# A helical minibinder against a Selenomonadales rubrerythrin family protein

A phenylalanine stands out on the target, a rubrerythrin family protein from Selenomonadales, at the end of an alanine-rich stretch of helix. A second helix runs alongside, adding methionines to the site. The starting binder has 77 residues and meets this surface with its helices 1 and 2. All structures and binding changes here are computed, not measured.

Target sequence: MTVKQDLQKAIAAAKAAQGTYAQFAVATTDQALKQTFESMEKDMVRHLMQLNHRLGIVQDNQGSLNGQNTGQ

Starting binder sequence: MDEDVKRLFRGLLRTYKRFLRIVVRAAKSGKLTPPDLKRALALMKKFRDLYRDISDTDEEEEEAIEALEAIVREEEE

In silico complex, binder last:
Amino acid sequence: MTVKQDLQKAIAAAKAAQGTYAQFAVATTDQALKQTFESMEKDMVRHLMQLNHRLGIVQDNQGSLNGQNTGQ
Amino acid sequence: MDEDVKRLFRGLLRTYKRFLRIVVRAAKSGKLTPPDLKRALALMKKFRDLYRDISDTDEEEEEAIEALEAIVREEEE
């Protein structure tokens, strides 16, 4: 429904995926699979950076950092 | 807006589908432990909720979930 809620769901899923891929990378002894899981973890870090950046933009637009007339 | 968010979701889902294929193949080969299978299923539940929001139905993912659930059910015997 809202862009903020959608981004929050995606961030939660991406964090879970990053942890899962990292755990599989540590647990596997197959070198090719280990490299694959490590690559997938790195991809999730990139996705998280993009998602968090977008969420920050959405939150700033919604709340306005200092919409009140203050001198602080 | 929604299109930019959908683009980000599409990238996230691409990596997830690669993970699904690898995990199913490994499970069928008997290379996954029960804790690893449960961890994969927990991730699948989170992504199922995300798929529902974008209305993107994938037969390959549904088959992967059913295969892993069947393996987990056997481990619970």

Substitutions always refer to the binder. Each variant is built on, and compared with, the current lead, which is initially the starting design.

## Helix 1 and the neighboring face of helix 2

With F9R+L43H, the binder is expected to bind about as tightly, and the current lead stays. Binder Phe9 lies against target Asp6, Ala10 and Leu51, whereas arginine only grazes Asp6 and Ala10. On helix 2, His43 gives up leucine's contacts with target Ala16 and Tyr21 but hydrogen bonds to Thr20. That bond may offset lost packing, although the substitutions cannot be judged separately.

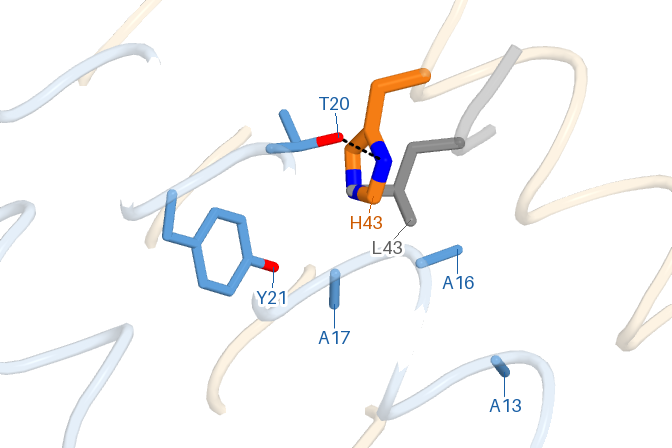
L43H beside target Ala16, Ala17, Thr20 and Tyr21, with the old side chain gray, the new one orange and target residues blue. In every panel, a dashed line is a polar contact in that particular model; the text counts only contacts that most of the models share.

Swap in D2Y+D36I and the binder is predicted to end up much like the current lead, so neither is kept. Tyr2, in the binder's opening loop, settles against target Val3, which aspartate hardly reaches. Ile36 on helix 2 retains target Phe24 and adds Ala27. Losses along helix 1, including binder Leu12 against target Ala14, may cancel these nonpolar gains.

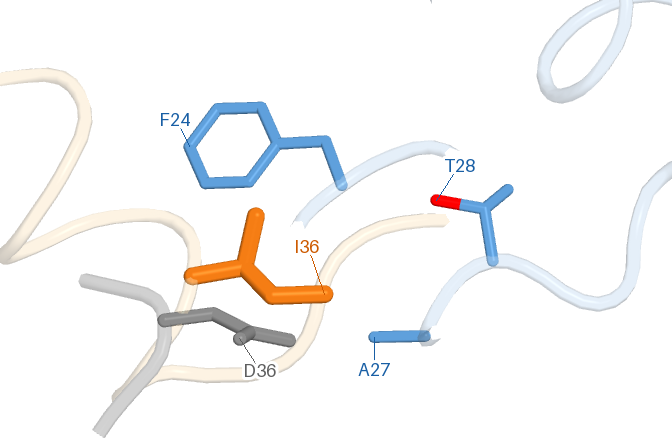
D36I with target Phe24, Ala27 and Thr28.

As for F9D, predicted binding suffers, and the variant is dropped. Aspartate loses the ring's contacts with target Asp6 and Leu51 and only skims Ala10. A short carboxylate probably leaves this space underfilled, while bringing negative charge toward target Asp6.

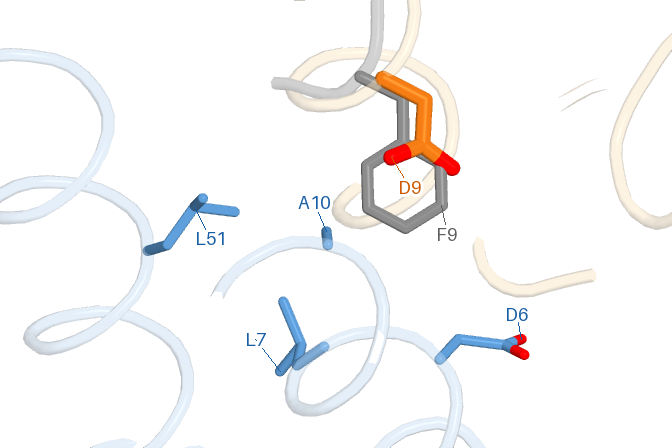
F9D with target Asp6, Leu7, Ala10 and Leu51.

Looking at L8M, the computed verdict is neutral, and leucine stays. Either side chain at this helix 1 position rests against target Gln50, Leu51 and Arg54, suggesting that a nonpolar residue of about this size is enough.

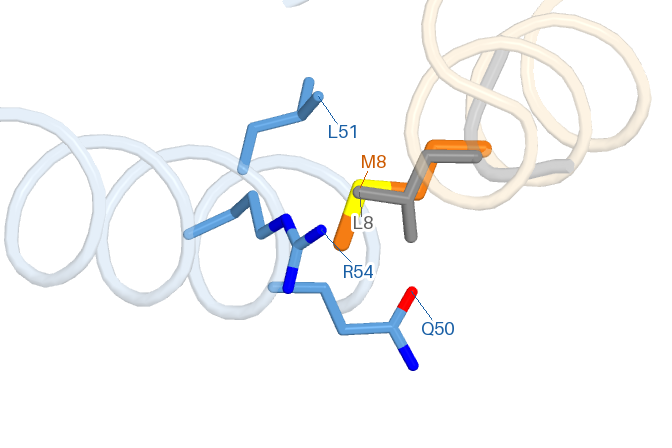
L8M with target Gln50, Leu51 and Arg54.

Variant V5A+L8K behaves in the model as a compromised binder and is set aside. Alanine nearly loses valine's contact with target Leu7, and lysine keeps target Gln50 but leaves Leu51 and Arg54. Reduced nonpolar contact, a positive charge near target Arg54, or both could be responsible.

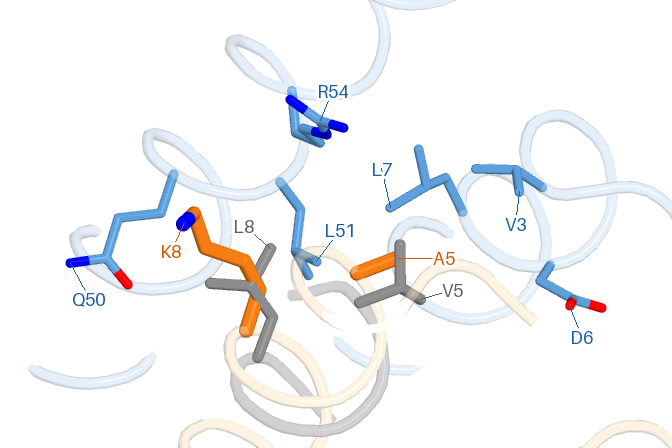
V5A+L8K with target Val3, Leu7, Gln50, Leu51 and Arg54.

V5T: a better binder by prediction, and it becomes the current lead. Threonine has valine's branched shape and still touches target Leu7, while adding a hydrogen bond to target Arg54. Serving both a nonpolar and a charged neighbor plausibly explains the gain, though contacts also shift farther away, where binder Ala26 meets target Leu33.

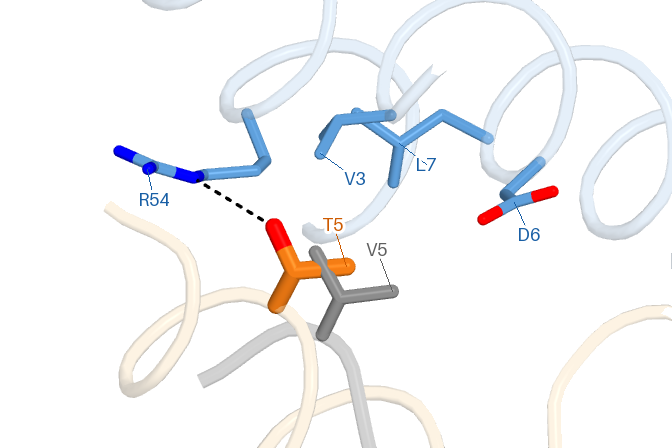
V5T with target Val3, Asp6, Leu7 and Arg54.

With F9H, the binder is expected to bind less tightly, so Phe9 stays. In the current lead its ring covers target Asp6, Leu7 and Ala10, while histidine makes only glancing contact with Asp6 and Ala10. The smaller, more polar ring appears to fill this patch poorly.

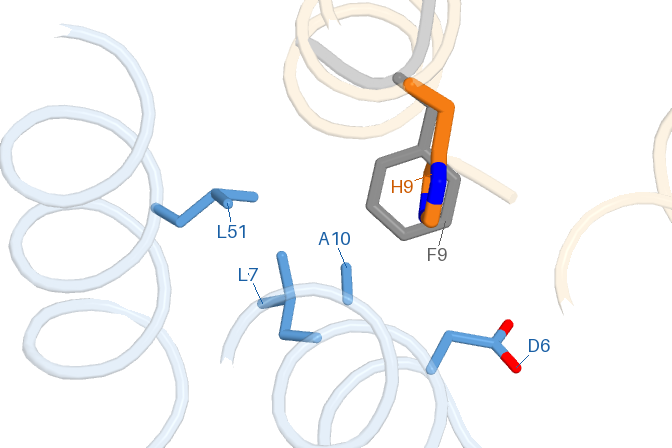
F9H with target Asp6, Leu7, Ala10 and Leu51.

## Along the target's alanine-rich helix

Swap in F47L and the result is a weaker predicted binder, which is not kept. Leucine on helix 2 touches target Ala13 and Ala17 just as phenylalanine does, so those partners alone do not explain the drop. The broad ring may cover the small alanines better or steady its helix, since binder Arg39 also loses a hydrogen bond to target Thr20.

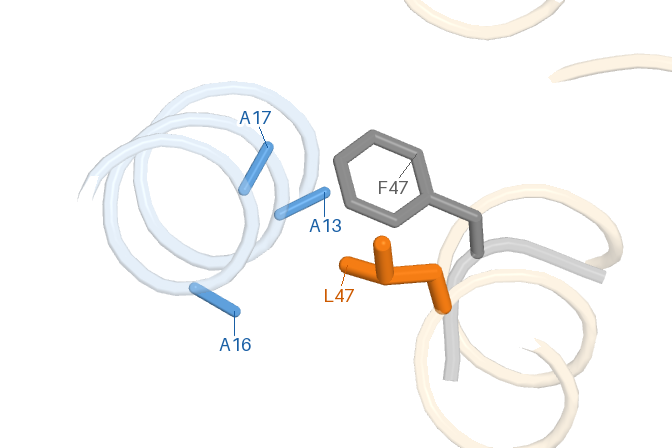
F47L with target Ala13, Ala16 and Ala17, the old binder overlaid on the new pose.

In the case of D36M+L50F, modelled binding improves, and both helix 2 substitutions enter the current lead. Met36 keeps aspartate's contact with target Phe24 and extends to Ala27. Phe50 keeps leucine's contacts with target Lys9 and Ala10 and adds Ala13. Wider nonpolar coverage is a likely reason, but neither substitution can take the credit alone, and Ile36 reaches the same partners in an earlier, neutral variant.

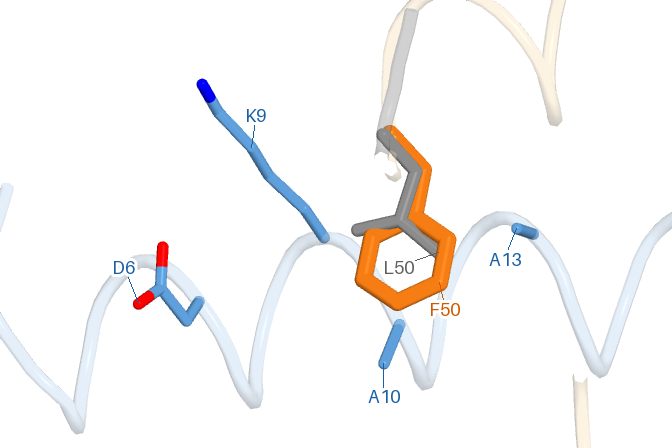
L50F with target Asp6, Lys9, Ala10 and Ala13.

For M1Y+F9Y, the predicted verdict is strongly unfavorable, and the pair is discarded. Tyr1 at the binder's tip hydrogen bonds to target Asp6, which methionine scarcely meets. Tyr9 bonds to the backbone of target Leu7 but loses Ala10 and Leu51, and binder Thr5 and Leu12 lose packing too. Accommodating the new hydroxyls may displace helix 1, with either tyrosine potentially at fault.

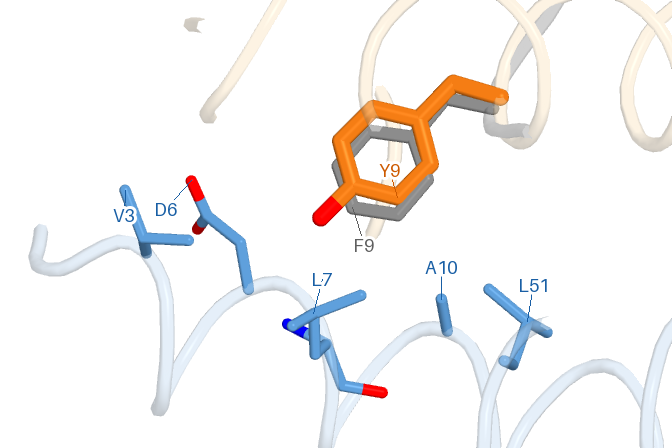
F9Y with target Asp6, Leu7, Ala10 and Leu51.

Variant D53H is computed to behave much like the current lead, which stands. Histidine gives up the helix 2 salt bridge to target Lys9 and hardly contacts that residue. The bridge seems to contribute little, as is common for ion pairs at an interface's edge.

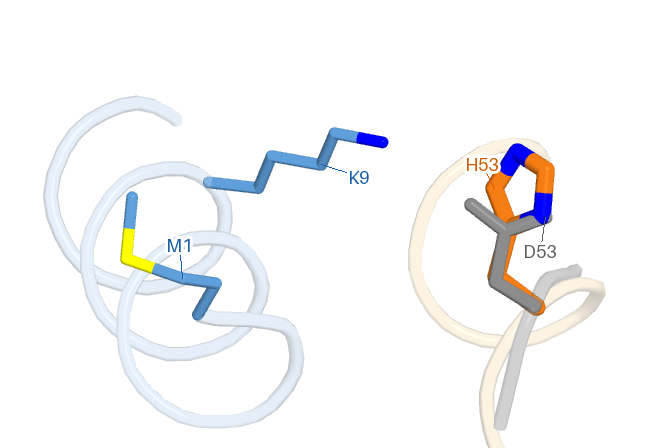
D53H with target Met1 and Lys9.

R39P: a worse binder in the prediction, so arginine stays. Binder Arg39 hydrogen bonds to target Thr20, Gln23 and the backbone of Gly19, whereas proline retains only a contact with Phe24. The lost bonds probably matter, and proline, lacking a backbone amide hydrogen, may also disturb helix 2.

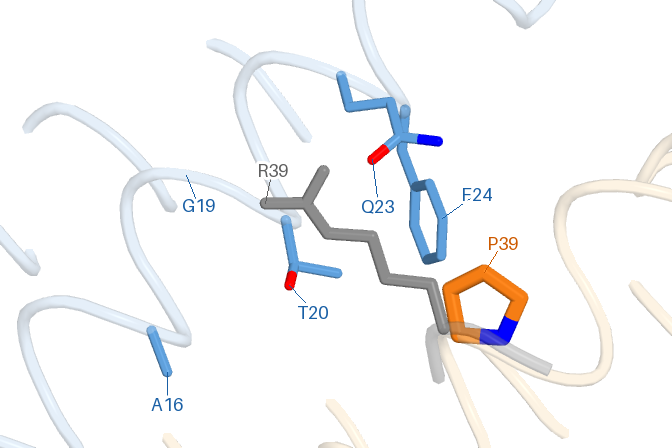
R39P with target Gly19, Thr20, Gln23 and Phe24.

With K46Q, the binder is expected to hold on about as tightly, and the current lead is unchanged. Lysine on helix 2 stretches across target Ala12, Ala13 and Ala16, which glutamine merely brushes. That coverage appears dispensable.

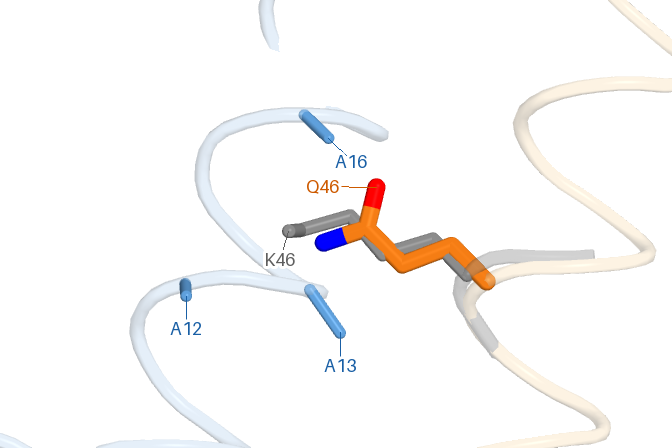
K46Q with target Ala12, Ala13 and Ala16.

Swap in F9E+R39H and the binder comes out far weaker in the model, so both are rejected. Glu9 replaces the ring's packing with a negative charge close to target Asp6. His39 keeps a hydrogen bond to target Gln23 but loses those to Gly19 and Thr20. Binder Asp2 and Thr5 also lose their polar links to target Arg54. Repulsion and shorter reach may both contribute, in unknown shares.

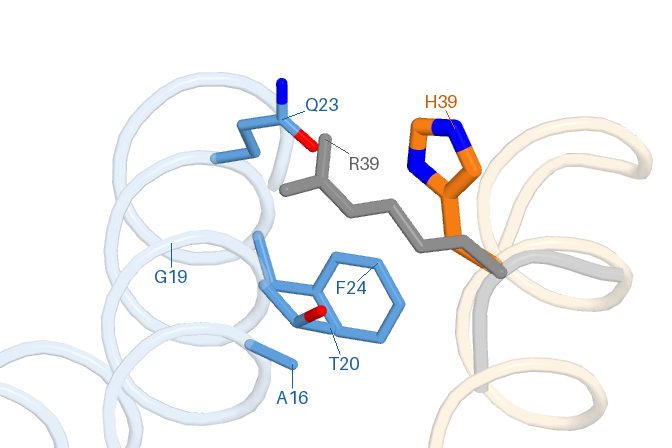
R39H with target Gly19, Thr20, Gln23 and Phe24.

## The aromatic cluster and the charged rim

On the matter of F19G+E75A, predicted binding improves, and this variant becomes the current lead. Phe19 on helix 1 sits among target Tyr21, Phe24, Phe37 and Met40, and glycine gives up nearly all of that contact. Position 75, on helix 3, has no lasting target contact before or after.

The local contacts do not explain the gain. Removing the ring may let the binder settle differently, since its loop residues Lys31 and Leu32 now reach target Leu33 and Phe37, respectively. An indirect effect of E75A is also possible.

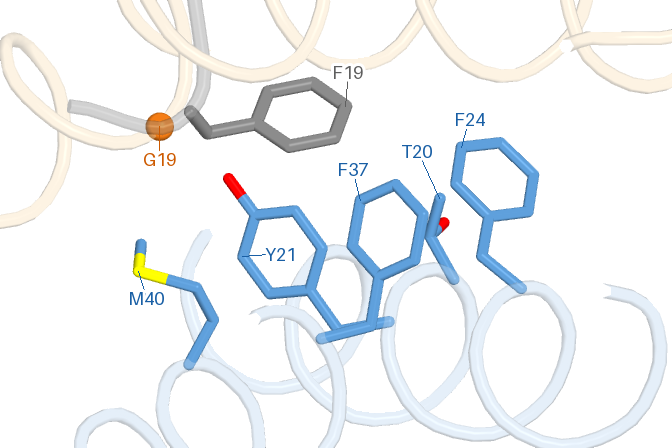
F19G with target Tyr21, Phe24, Phe37 and Met40.

Looking at D4E+D53S, the modelled verdict is neutral, and neither is carried forward. Glu4 on helix 1 leans on target Arg54 as aspartate does. Ser53 gives up the salt bridge to target Lys9, again suggesting that this pairing is optional.

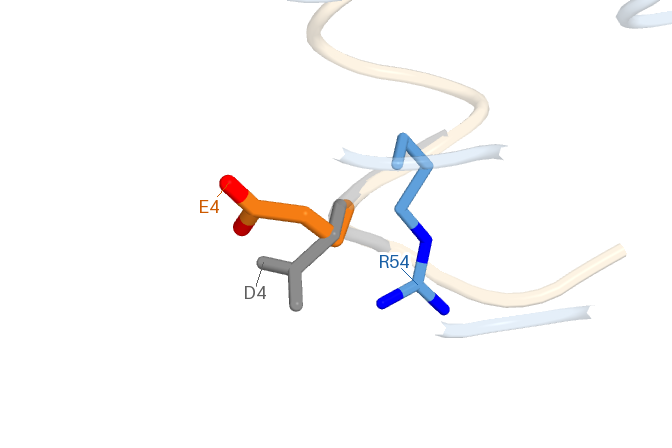
D4E with target Arg54.

## The whole interface

The best design overall carries V5T+F19G+D36M+L50F+E75A. It is predicted to bind far better than the starting design, and its interface is modelled with confidence.

Final binder sequence: MDEDTKRLFRGLLRTYKRGLRIVVRAAKSGKLTPPMLKRALALMKKFRDFYRDISDTDEEEEEAIEALEAIVREAEE

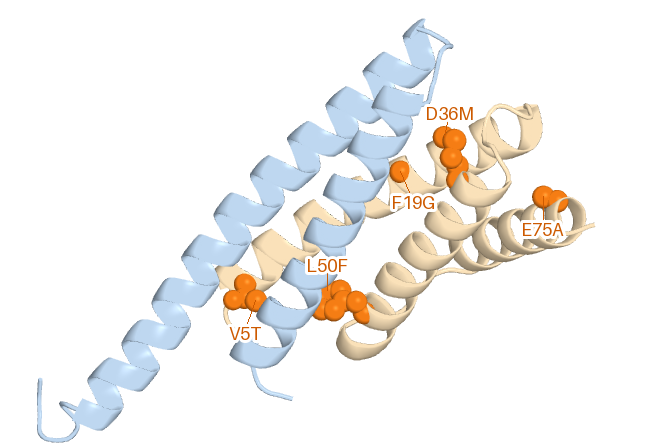
The final complex, with the target pale blue, the binder pale orange and side chains that differ from the start as orange spheres.

The predictions favor broad nonpolar side chains over the target's alanine-rich helix. The clearest cases are binder Phe9, against target Leu7, Ala10 and Leu51, and binder Phe47, over target Ala13 and Ala17. Binder Met36 and Phe50 are favored as a pair, and position 8 accepts leucine or methionine. Bulk is not required everywhere: glycine at binder position 19, facing the target's aromatic cluster, is favored in combination with Ala75.

Among polar residues, the predictions favor binder Thr5, which joins nonpolar contact to a hydrogen bond with target Arg54, and binder Arg39, which reaches target Thr20 and Gln23. Binder positions 4, 46 and 53 tolerate the polar replacements tried.

They disfavor aspartate or histidine at binder position 9, leucine at 47 and proline at 39, along with the pairs V5A+L8K, M1Y+F9Y and F9E+R39H. Arginine, seen only alongside L43H, is the sole replacement tried for Phe9 that leaves predicted binding intact, so phenylalanine remains the best supported choice there.